A ranked series of antibody Fv variants against a bacterial response regulator

The Fv covers a surface of a bacterial response regulator where a helix lies beside a strand, with loops and further helical residues around them. The helix presents basic, acidic and aromatic side chains, the loop after it offers a leucine, and the strand contributes a tryptophan and accessible backbone groups.

The target sequence is: MEQVLLFSNSRKVFEVTNAITLGEYKLSWCTYDLLKENQYPHSDIIIMHFDKKMTKDGTFESIIKVKGRLGHTIPILALIEEGNPQDIFSILNAGAYDYLEKTDDIQKYRKKIDELALWNWYLKHSDQKNSSDD

The starting Fv is: VH: EVQLVESGGGLVQPGGSLKLSCAASGFTLSNSEINWVRQAPGKGLEWVAEIRSKAVNYDTYYADSVKDRFTISRDDSKNTAYLQMNNLKTEDTAVYYCARVNYQQTTYDSYWGQGTLVTVSS VL: QTVVTQEPSLTVSPGGTVTLTCGSSTGDVGLVYMANWVQQKPGQAPRGLIGSTINRFSGTPARFSGSLLGGKAALTLSGVQPEDEAEYYCLLSRQGLSVFGGGTKLTVL

Modelled complex:
């Protein structure tokens, strides 16, 4: 079962993510204090939820820190509250694979997670057997 | 050793007040969600209140039966949670348990205290 | 008003398998509610067994498993032991609301 790690300071985002991953993915939830202290498990898929304040304060450093520890090919889905186009560009430039602005459309949210799982399958089964530098 | 210890129960008249404490040892309470659960004599469990951790804004929630009469709080520097009970009624007579659940990381933990008896009787 | 429904009682032989269910008409477990399972033996404090619907808490024996069954939470005991005779409560939770079921009295004969 593929492992999903959610970084979020929102219990509601955890509950939604738990509902859509149940039975298909193994979900781990960490708040950002655990990210700061590097106290989180290895996982196959990363979801990083940025609330309004975090989106305004900047998201680049958090994304870089996760990719630095878990590897540059780790797929990251960014959940962005009230981001403008510049915020979205910053997240994608930092190396997030994709983004989502609302979690209330659970079918769209689940589809985004499944796309990251397909990306991981593609990387693992590529003809060239590419390796990461992690 | 991980423990939760409730205290502050006792006999009180209807309309009275009590403050229950839930002291944690062997783990840091500050990253935990704390619940109060009560059990009337011979009855099942009833959820009373929840207080969430600092990382999720210390949000509080209450059962309708105790809303506006009970207040849950915590003092992370003392590793302790509290339940202030005001305007007590005879139907509040129960053993009150403090319970912790941790959903973070890959390890899920659940701890319950031994309970403290609250008797509301004239 | 949310009501959480559990079987009032079930009986199982030692070594047998039994499944307890837990649900509410106000929404499906998994989509709307997370479930926690709690064991209570006579004269003892409750003990958490399962959280987030399927996850065993630390110290929960492997014979206990949580799952979904048709929009309800299910607790399956495989290879039941005499010490599993207890009351089993289900707690259904969603944002800001938690409600216990009435409990299932499990008799091991």
């Amino acid at each position: 079962m593929e492992q999903v790690l959610l970084f979020s300071n929102s219990r509601k985002v955890f509950e939604v993510t738990n509902a859509i991953t149940l039975g298909e993915y193994k979900l781990s939830w960490c708040t950002y204090d655990l990210l700061k202290e590097n106290q989180y498990p290895h996982s196959d898929i990363i979801i990083m939820h940025f609330d309004k304040k975090m989106t305004k304060d900047g998201t680049f450093e958090s994304i870089i820190k996760v990719k630095g520890r878990l590897g540059h090919t780790i797929p990251i889905l960014a959940l962005i509250e009230e981001g403008n186009p510049q915020d979205i560009f910053s997240i994608l430039n930092a190396g997030a694979y994709d983004y989502l602005e609302k979690t209330d459309d659970i079918q769209k949210y689940r589809k985004k997670i499944d796309e990251l799982a397909l990306w991981n399958w593609y990387l693992k089964h590529s003809d060239q057997k590419n390796s990461s530098d992690d | 050793e991980v423990q939760l210890v409730e205290s502050g129960g006792g006999l009180v008249q209807p309309g009275g007040s009590l403050k229950l404490s839930c002291a944690a040892s062997g783990f840091t309470l500050s990253n935990s969600e704390i619940n109060w659960v009560r059990q009337a004599p011979g009855k099942g469990l009833e959820w009373v209140a929840e207080i969430r951790s600092k990382a999720v804004n210390y949000d509080t929630y209450y059962a309708d039966s105790v809303k506006d009469r009970f207040t849950i709080s915590r003092d992370d520097s003392k590793n302790t949670a509290y339940l202030q009970m005001n305007n007590l009624k005879t139907e509040d007579t129960a053993v009150y348990y403090c319970a912790r659940v941790n959903y973070q990381q890959t390890t899920y933990d659940s701890y319950w205290g031994q309970g403290t008896l609250v008797t509301v009787s004239s | 008003q949310t009501v959480v429904t559990q079987e009032p009682s079930l009986t199982v032989s030692p070594g047998g398998t039994v499944t307890l269910t837990c649900g509410s008409s106000t929404g499906d477990v998994g989509l709307v509610y997370m479930a926690n399972w709690v064991q209570q033996k006579p004269g003892q404090a409750p003990r958490g067994l399962i959280g987030s619907t399927i996850n065993r808490f630390s110290g929960t024996p492997a014979r206990f498993s949580g799952s979904l069954l048709g929009g309800k939470a299910a607790l399956t005991l495989s290879g039941v032991q005499p010490e599993d005779e207890a009351e089993y409560y289900c707690l259904l939770s969603r944002q800001g609301l938690s409600v216990f079921g009435g409990g299932t009295k499990l008799t091991v004969l």

All structures and binding changes described here are computed predictions, not laboratory measurements. Numbering runs sequentially along each chain rather than by an antibody scheme. Fv residues are labelled heavy-chain or light-chain, and unlabelled residues belong to the target.

In the starting model, heavy-chain Glu33 and heavy-chain Glu50 form salt bridges with Arg11 on the helix. CDR-H3 reaches from Phe14 on that helix across Trp29 on the strand to Thr31 and Leu34, while the light chain meets Lys12, Phe14 and the loop residue Leu22. Each design is compared with the working design, the best up to that point, and a mutation is carried forward only if it improves on it.

Light-chain I54W is classified by the prediction as strongly affinity-reducing. The original isoleucine, in CDR-L2, rests against Leu22, a natural pairing of aliphatic side chains. With tryptophan there, the Fv has no reliable placement on the target, so new contacts cannot be assigned. The indole is also hydrophobic, but it is probably too broad and rigid for this spot.

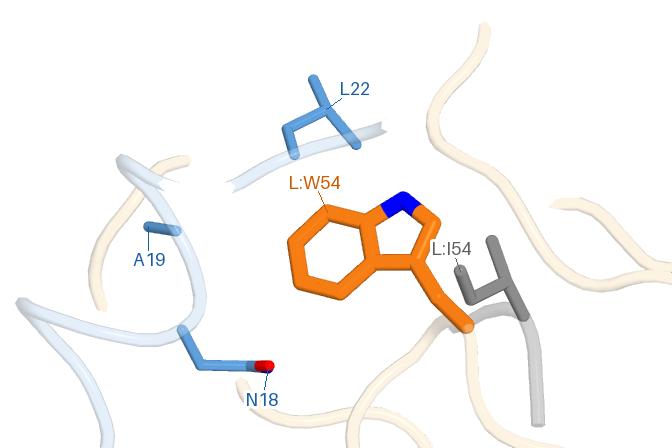
Light-chain I54W is shown near Asn18, Ala19 and Leu22, with the old side chain in gray, the new one in orange and target residues in blue. Here and below, any dashes link polar atoms that lie close in one sampled model; a bond that most other predictions lack is treated as absent in the text.

Predicted binding after light-chain G30Y is much weaker. This CDR-L1 glycine only grazes Ala19 and Leu22, and the tyrosine variant yields no dependable model of the complex. A glycine close to the target can look like an empty space to fill, but the lack of a side chain may be what allows so close an approach.

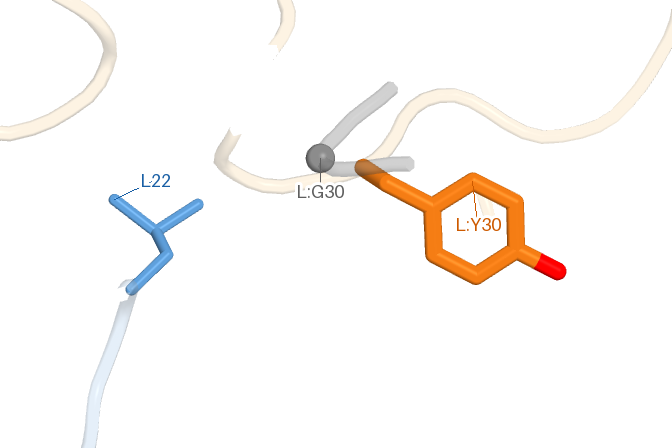
Light-chain G30Y is laid onto the earlier design's pose beside Leu22.

The light-chain G30S variant is predicted to bind far less tightly than the working design. Serine adds little volume near Ala19 and Leu22, yet the bound arrangement again becomes uncertain. The size of an aromatic ring therefore cannot be the whole explanation. There may be no room for any side chain, or the loop may need a backbone conformation that only glycine adopts easily.

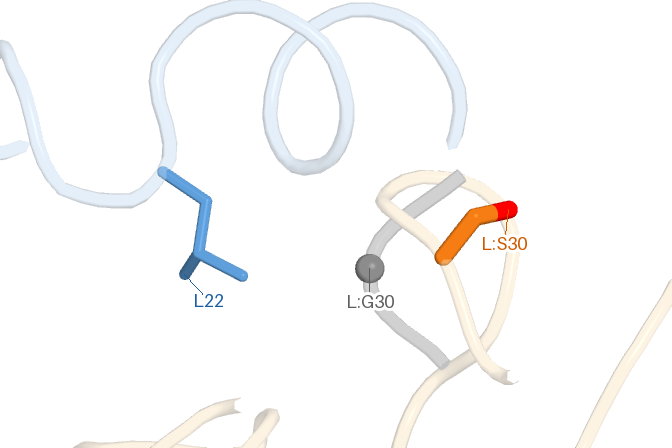
Light-chain G30S is superimposed on the earlier design's pose, with Leu22 drawn.

Light-chain S93T is computed to be affinity-enhancing. The CDR-L3 serine has no consistent contact with the target, whereas threonine lightly touches Arg11 and Glu15, and light-chain Met34 gains packing against Glu15. Threonine keeps the hydroxyl and adds a methyl group on a branched carbon. Its own contacts are marginal, so the benefit may come from steadying nearby side chains against the helix. The mutation enters the working design.

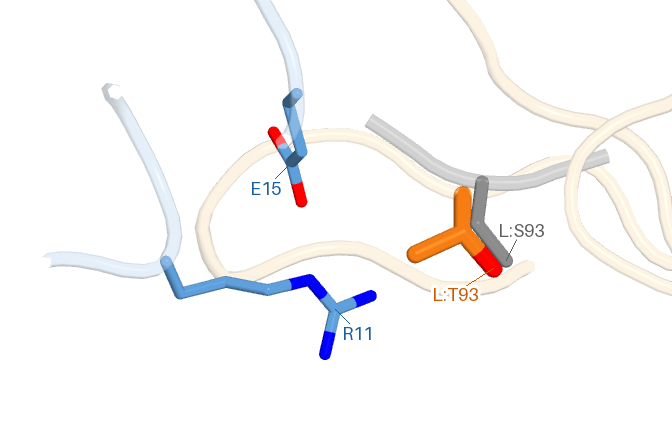
Light-chain S93T is shown with Arg11 and Glu15.

Binding after light-chain G30E is expected to be much weaker. The glycine's faint contact with Ala19 and Leu22 gives way to a complex that cannot be modelled with confidence. A carboxylate is a poor partner for these nonpolar residues, but aromatic, small polar and acidic replacements all fare badly, which points to a need for glycine itself.

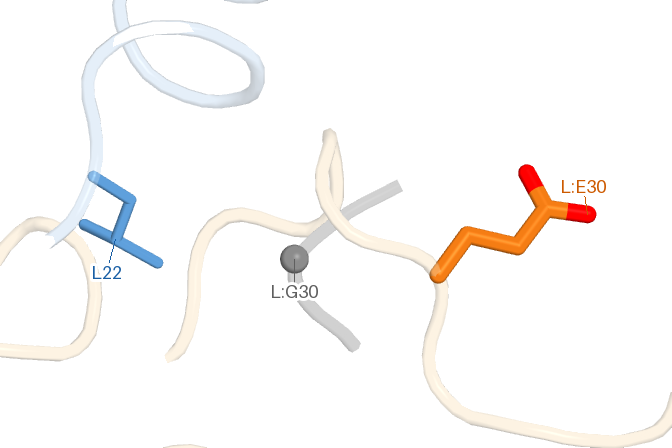
Light-chain G30E is placed on the earlier design's pose next to Leu22.

The light-chain Q95M variant is modelled as binding less tightly than the working design. The CDR-L3 glutamine now hydrogen-bonds to Glu15 through its own backbone, and methionine keeps that bond while adding packing against Lys12. These contacts do not explain the decline. A polar amide may simply suit this charged part of the helix better than a thioether does.

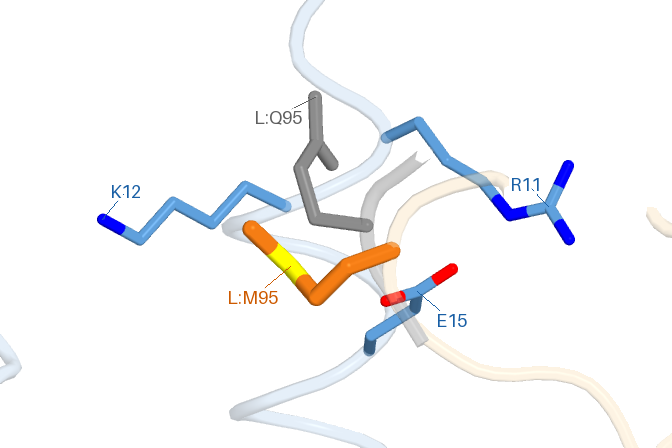
Light-chain Q95M is shown with Arg11, Lys12 and Glu15.

For heavy-chain Y103F, the predicted classification is strongly affinity-reducing. The CDR-H3 tyrosine lies against Arg11, Phe14 and Trp29, spanning helix and strand. Phenylalanine retains the ring, but the variant has no well-defined binding mode. No hydrogen bond to the target is evident for the missing hydroxyl, so its role is unclear. It may help organize the antibody loop or suit the polar surroundings of Arg11.

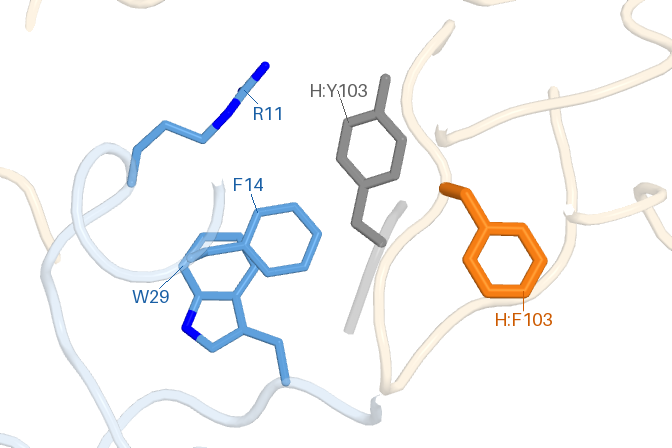
Heavy-chain Y103F is laid onto the earlier design's pose among Arg11, Phe14 and Trp29.

Computed binding after heavy-chain E33D is much weaker. The CDR-H1 glutamate forms a salt bridge with Arg11, and with aspartate the Fv is no longer placed reliably. The charge is unchanged and the side chain is one methylene shorter, which suggests that the interaction depends on reach as well as charge.

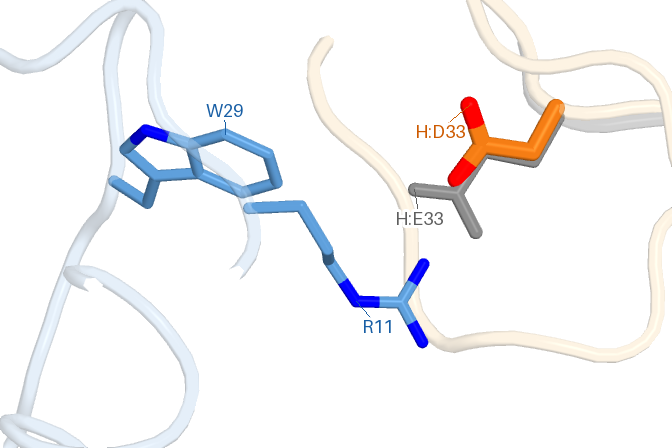
Heavy-chain E33D is superimposed on the earlier design's pose, with Arg11 and Trp29 drawn.

The heavy-chain T106Y variant is expected to bind far less tightly than the working design. At this stage the CDR-H3 threonine makes no persistent target contact, and tyrosine gives no trustworthy complex. A position without firm contacts is not necessarily free to vary. Here the ring may crowd the target or disturb the loop that positions the neighbouring contact residues.

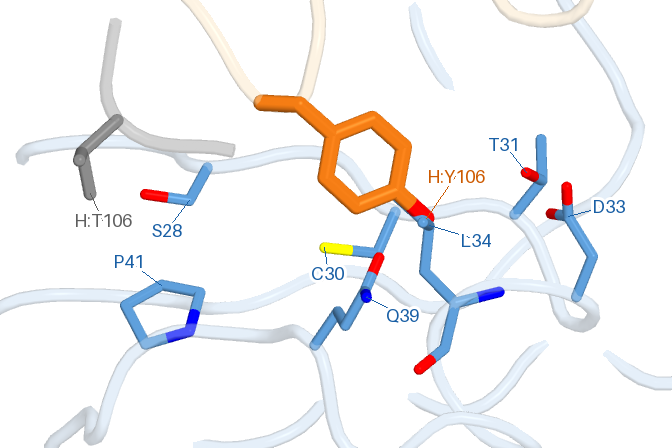
Heavy-chain T106Y is placed on the earlier design's pose near Cys30, Leu34, Gln39 and Pro41.

The prediction classes light-chain M34Y as strongly affinity-reducing. This CDR-L1 methionine lies against Phe14 and Glu15, and the tyrosine variant finds no convincing orientation on the target. Methionine is slender and flexible, and it can probably follow the contour of the helix in a way that a flat ring cannot.

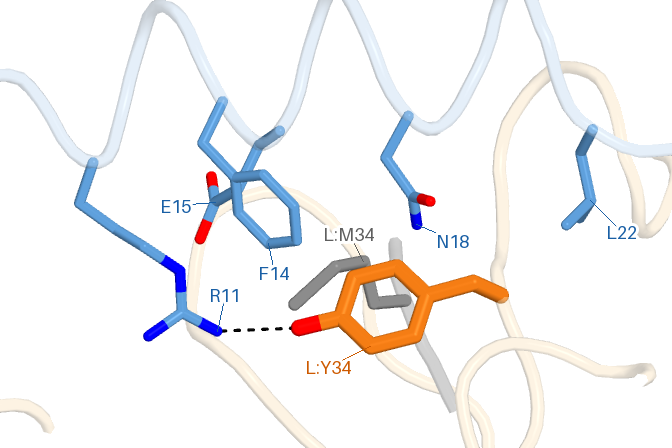
Light-chain M34Y is shown with Arg11, Phe14, Glu15, Asn18 and Leu22.

Modelled binding after light-chain T53Y is much weaker. The CDR-L2 threonine sits against Leu22, together with light-chain Ile54 and the framework residue light-chain Leu68. With tyrosine, the structure is too uncertain for contacts to be read. As with tryptophan at the adjacent position, a large aromatic group seems ill suited to the cluster around Leu22.

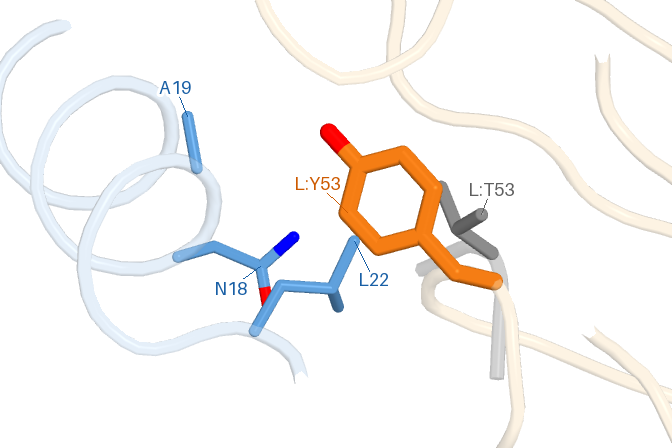
Light-chain T53Y is laid onto the earlier design's pose beside Asn18, Ala19 and Leu22.

The heavy-chain Q105Y variant is predicted to bind far more tightly than the working design. Before the mutation, this CDR-H3 glutamine engages the strand through a backbone-to-backbone hydrogen bond with Trp29. Tyrosine preserves that bond and adds packing against Ser28 on the strand and Tyr40 and Pro41 in a nearby loop. Elsewhere, the backbone of light-chain Ser52 gains a hydrogen bond to Asn18.

Aromatic rings generally pack well against proline and other aromatics. The likely advantage is that a residue already anchored by its backbone now covers a surface that the glutamine side chain leaves largely unused. The mutation joins light-chain S93T in the working design.

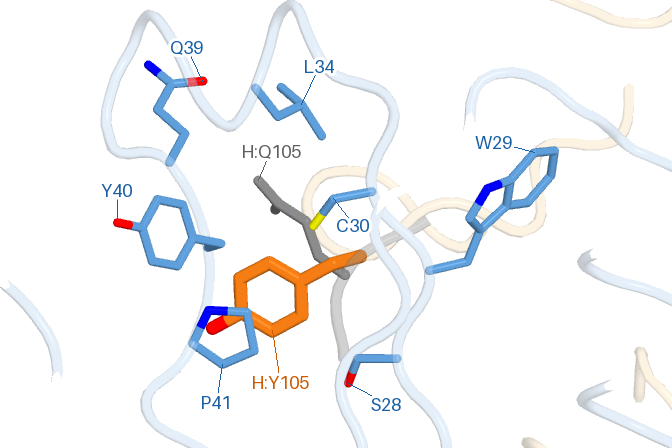
Heavy-chain Q105Y is shown with Ser28, Trp29, Tyr40 and Pro41.

Light-chain M34L is computed to be strongly affinity-reducing. Leucine keeps the methionine's contacts with Phe14 and Glu15 and also reaches Asn18, so lost contacts do not account for the result. Its branched shape may fit the helix less comfortably, despite its similar size and hydrophobicity.

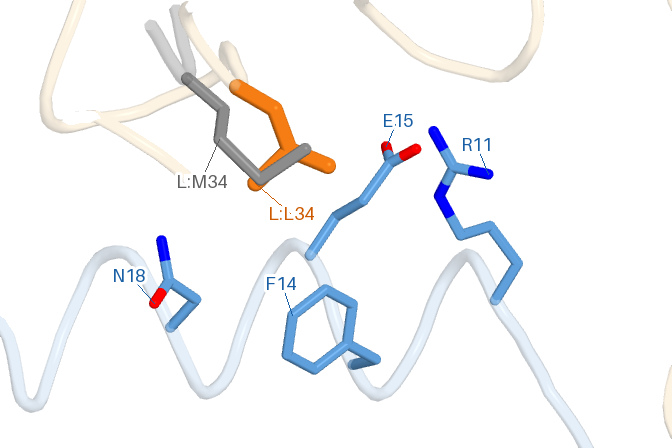
Light-chain M34L is shown beside Arg11, Phe14, Glu15 and Asn18.

Predicted binding after light-chain M34K is much weaker. Lysine is unbranched and flexible like methionine, but it brings a charge to a position that packs against Phe14, and no stable picture of the complex emerges. The nearby Glu15 apparently does not compensate. Taken together, the replacements suggest that this site needs a side chain that is at once unbranched, flexible and nonpolar.

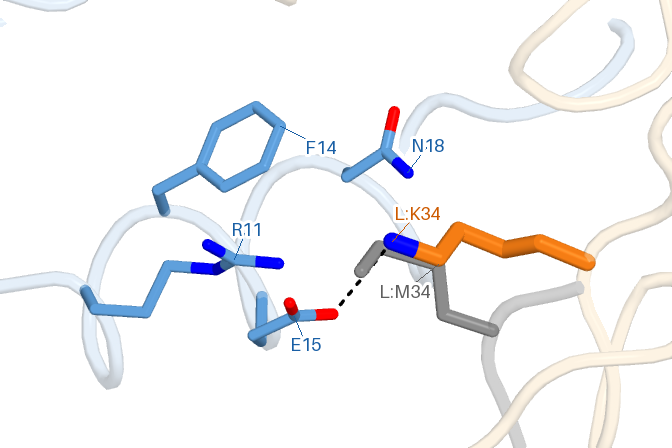
Light-chain M34K is drawn with Arg11, Phe14, Glu15 and Asn18.

The heavy-chain R52E variant is expected to bind more tightly than the working design. The CDR-H2 arginine forms a salt bridge with Glu15, but it also lies against Arg11, bringing like charges together. Glutamate gives up the bridge to Glu15 and forms one with Arg11, and this exchange of repulsion for attraction probably underlies the gain.

The surrounding contacts shift as well. Light-chain Thr93 gains a hydrogen bond to Arg11, light-chain Gln95 gains one to the backbone of Lys12, and light-chain Met34 reaches Asn18. Heavy-chain Tyr103 loses its packing against Arg11, as does heavy-chain Thr106 against Gln39. The mutation is carried forward.

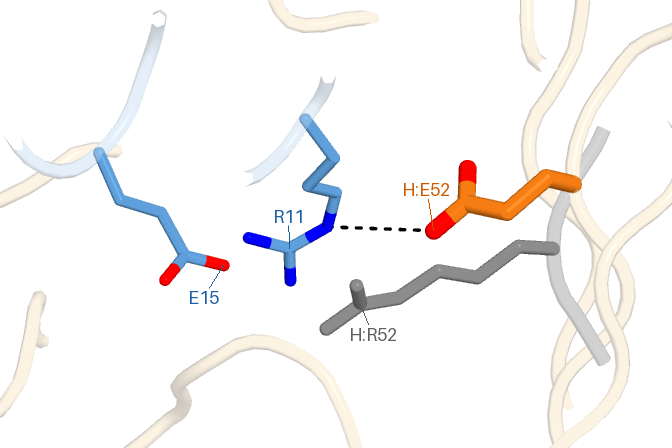
Heavy-chain R52E is shown with Arg11 and Glu15.

For light-chain S52Y, the predicted classification is strongly affinity-reducing. In the working design this CDR-L2 serine only brushes Phe14, Asn18 and Leu22. Tyrosine packs against Phe14, while heavy-chain Asn31 gains contact with Leu34 and light-chain Gln95 with Arg11. However, heavy-chain Glu33 loses its salt bridge with Arg11, heavy-chain Tyr103 comes off Phe14, and light-chain Met34 comes off Glu15. The ring appears to make room for itself by displacing more valuable interactions.

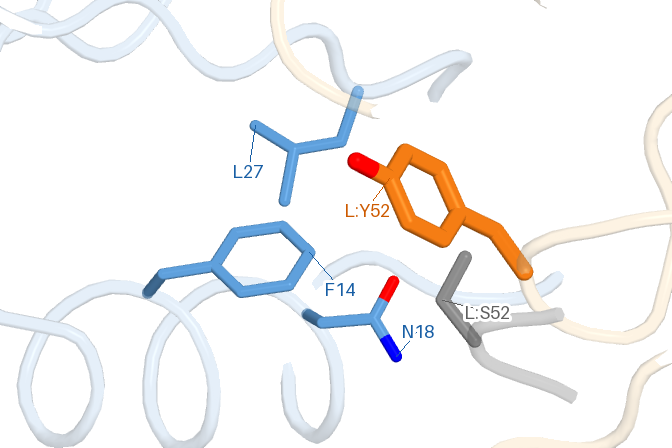
Light-chain S52Y is shown near Phe14, Asn18 and Leu27.

Computed binding after light-chain T53K is much weaker. Lysine rests against Leu22 just as threonine does, but contacts along the helix are lost. Light-chain Met34 no longer meets Asn18, and the hydrogen bonds from light-chain Thr93 to Arg11 and from light-chain Gln95 to the Lys12 backbone disappear. Considered with the tyrosine result, this suggests that a larger side chain here disturbs how the light chain sits on the target.

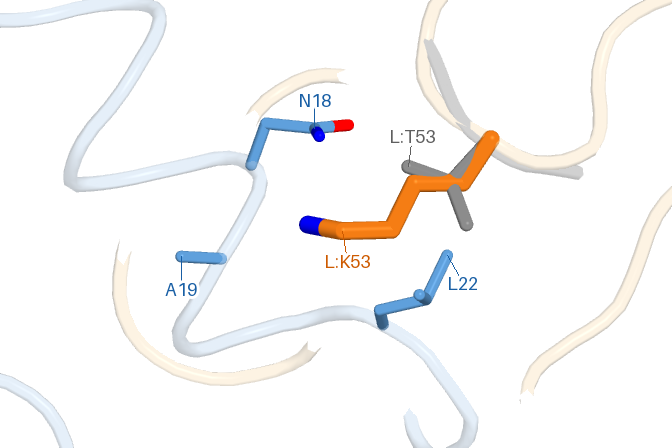
Light-chain T53K is shown with Asn18, Ala19 and Leu22.

The best design of the series is light-chain S93T + heavy-chain Q105Y + heavy-chain R52E. Its interface is modelled with confidence, and it is predicted to bind far more tightly than the starting Fv.

Its sequence is: VH: EVQLVESGGGLVQPGGSLKLSCAASGFTLSNSEINWVRQAPGKGLEWVAEIESKAVNYDTYYADSVKDRFTISRDDSKNTAYLQMNNLKTEDTAVYYCARVNYQYTTYDSYWGQGTLVTVSS VL: QTVVTQEPSLTVSPGGTVTLTCGSSTGDVGLVYMANWVQQKPGQAPRGLIGSTINRFSGTPARFSGSLLGGKAALTLSGVQPEDEAEYYCLLTRQGLSVFGGGTKLTVL

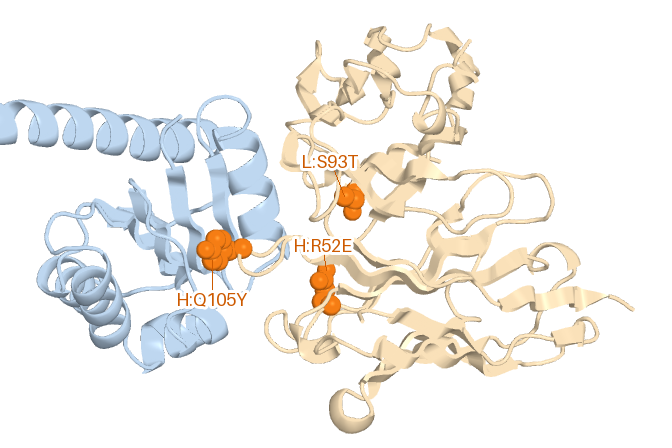
The whole final complex is shown with the target in pale blue, the Fv in pale orange and the side chains that differ from the start as orange spheres.

The predictions favor a binder that surrounds Arg11 with acidic and polar groups: glutamates at heavy-chain positions 33, 50 and 52, supported by threonine at light-chain 93. Along the same helix they favor glutamine at light-chain 95 and a flexible, nonpolar methionine at light-chain 34. Near the strand they prefer tyrosine at heavy-chain 103, against Phe14 and Trp29, and at heavy-chain 105, where backbone pairing with Trp29 combines with packing against Tyr40 and Pro41. Between these, heavy-chain Gln104 hydrogen-bonds to Thr31, although no alternative to it is tested. Leu22 is best served by compact side chains, with threonine and isoleucine at light-chain 53 and 54.

The predictions disfavor a positive charge beside Arg11, a shorter acid at heavy-chain 33, removal of the hydroxyl at heavy-chain 103, and replacement of light-chain Gly30 or light-chain Met34. They also disfavor large side chains at light-chain 52 to 54 and heavy-chain 106. Among the positions tried, an added aromatic ring is favored only at heavy-chain 105, where it can lie against the strand and nearby loop while the existing contacts stay in place.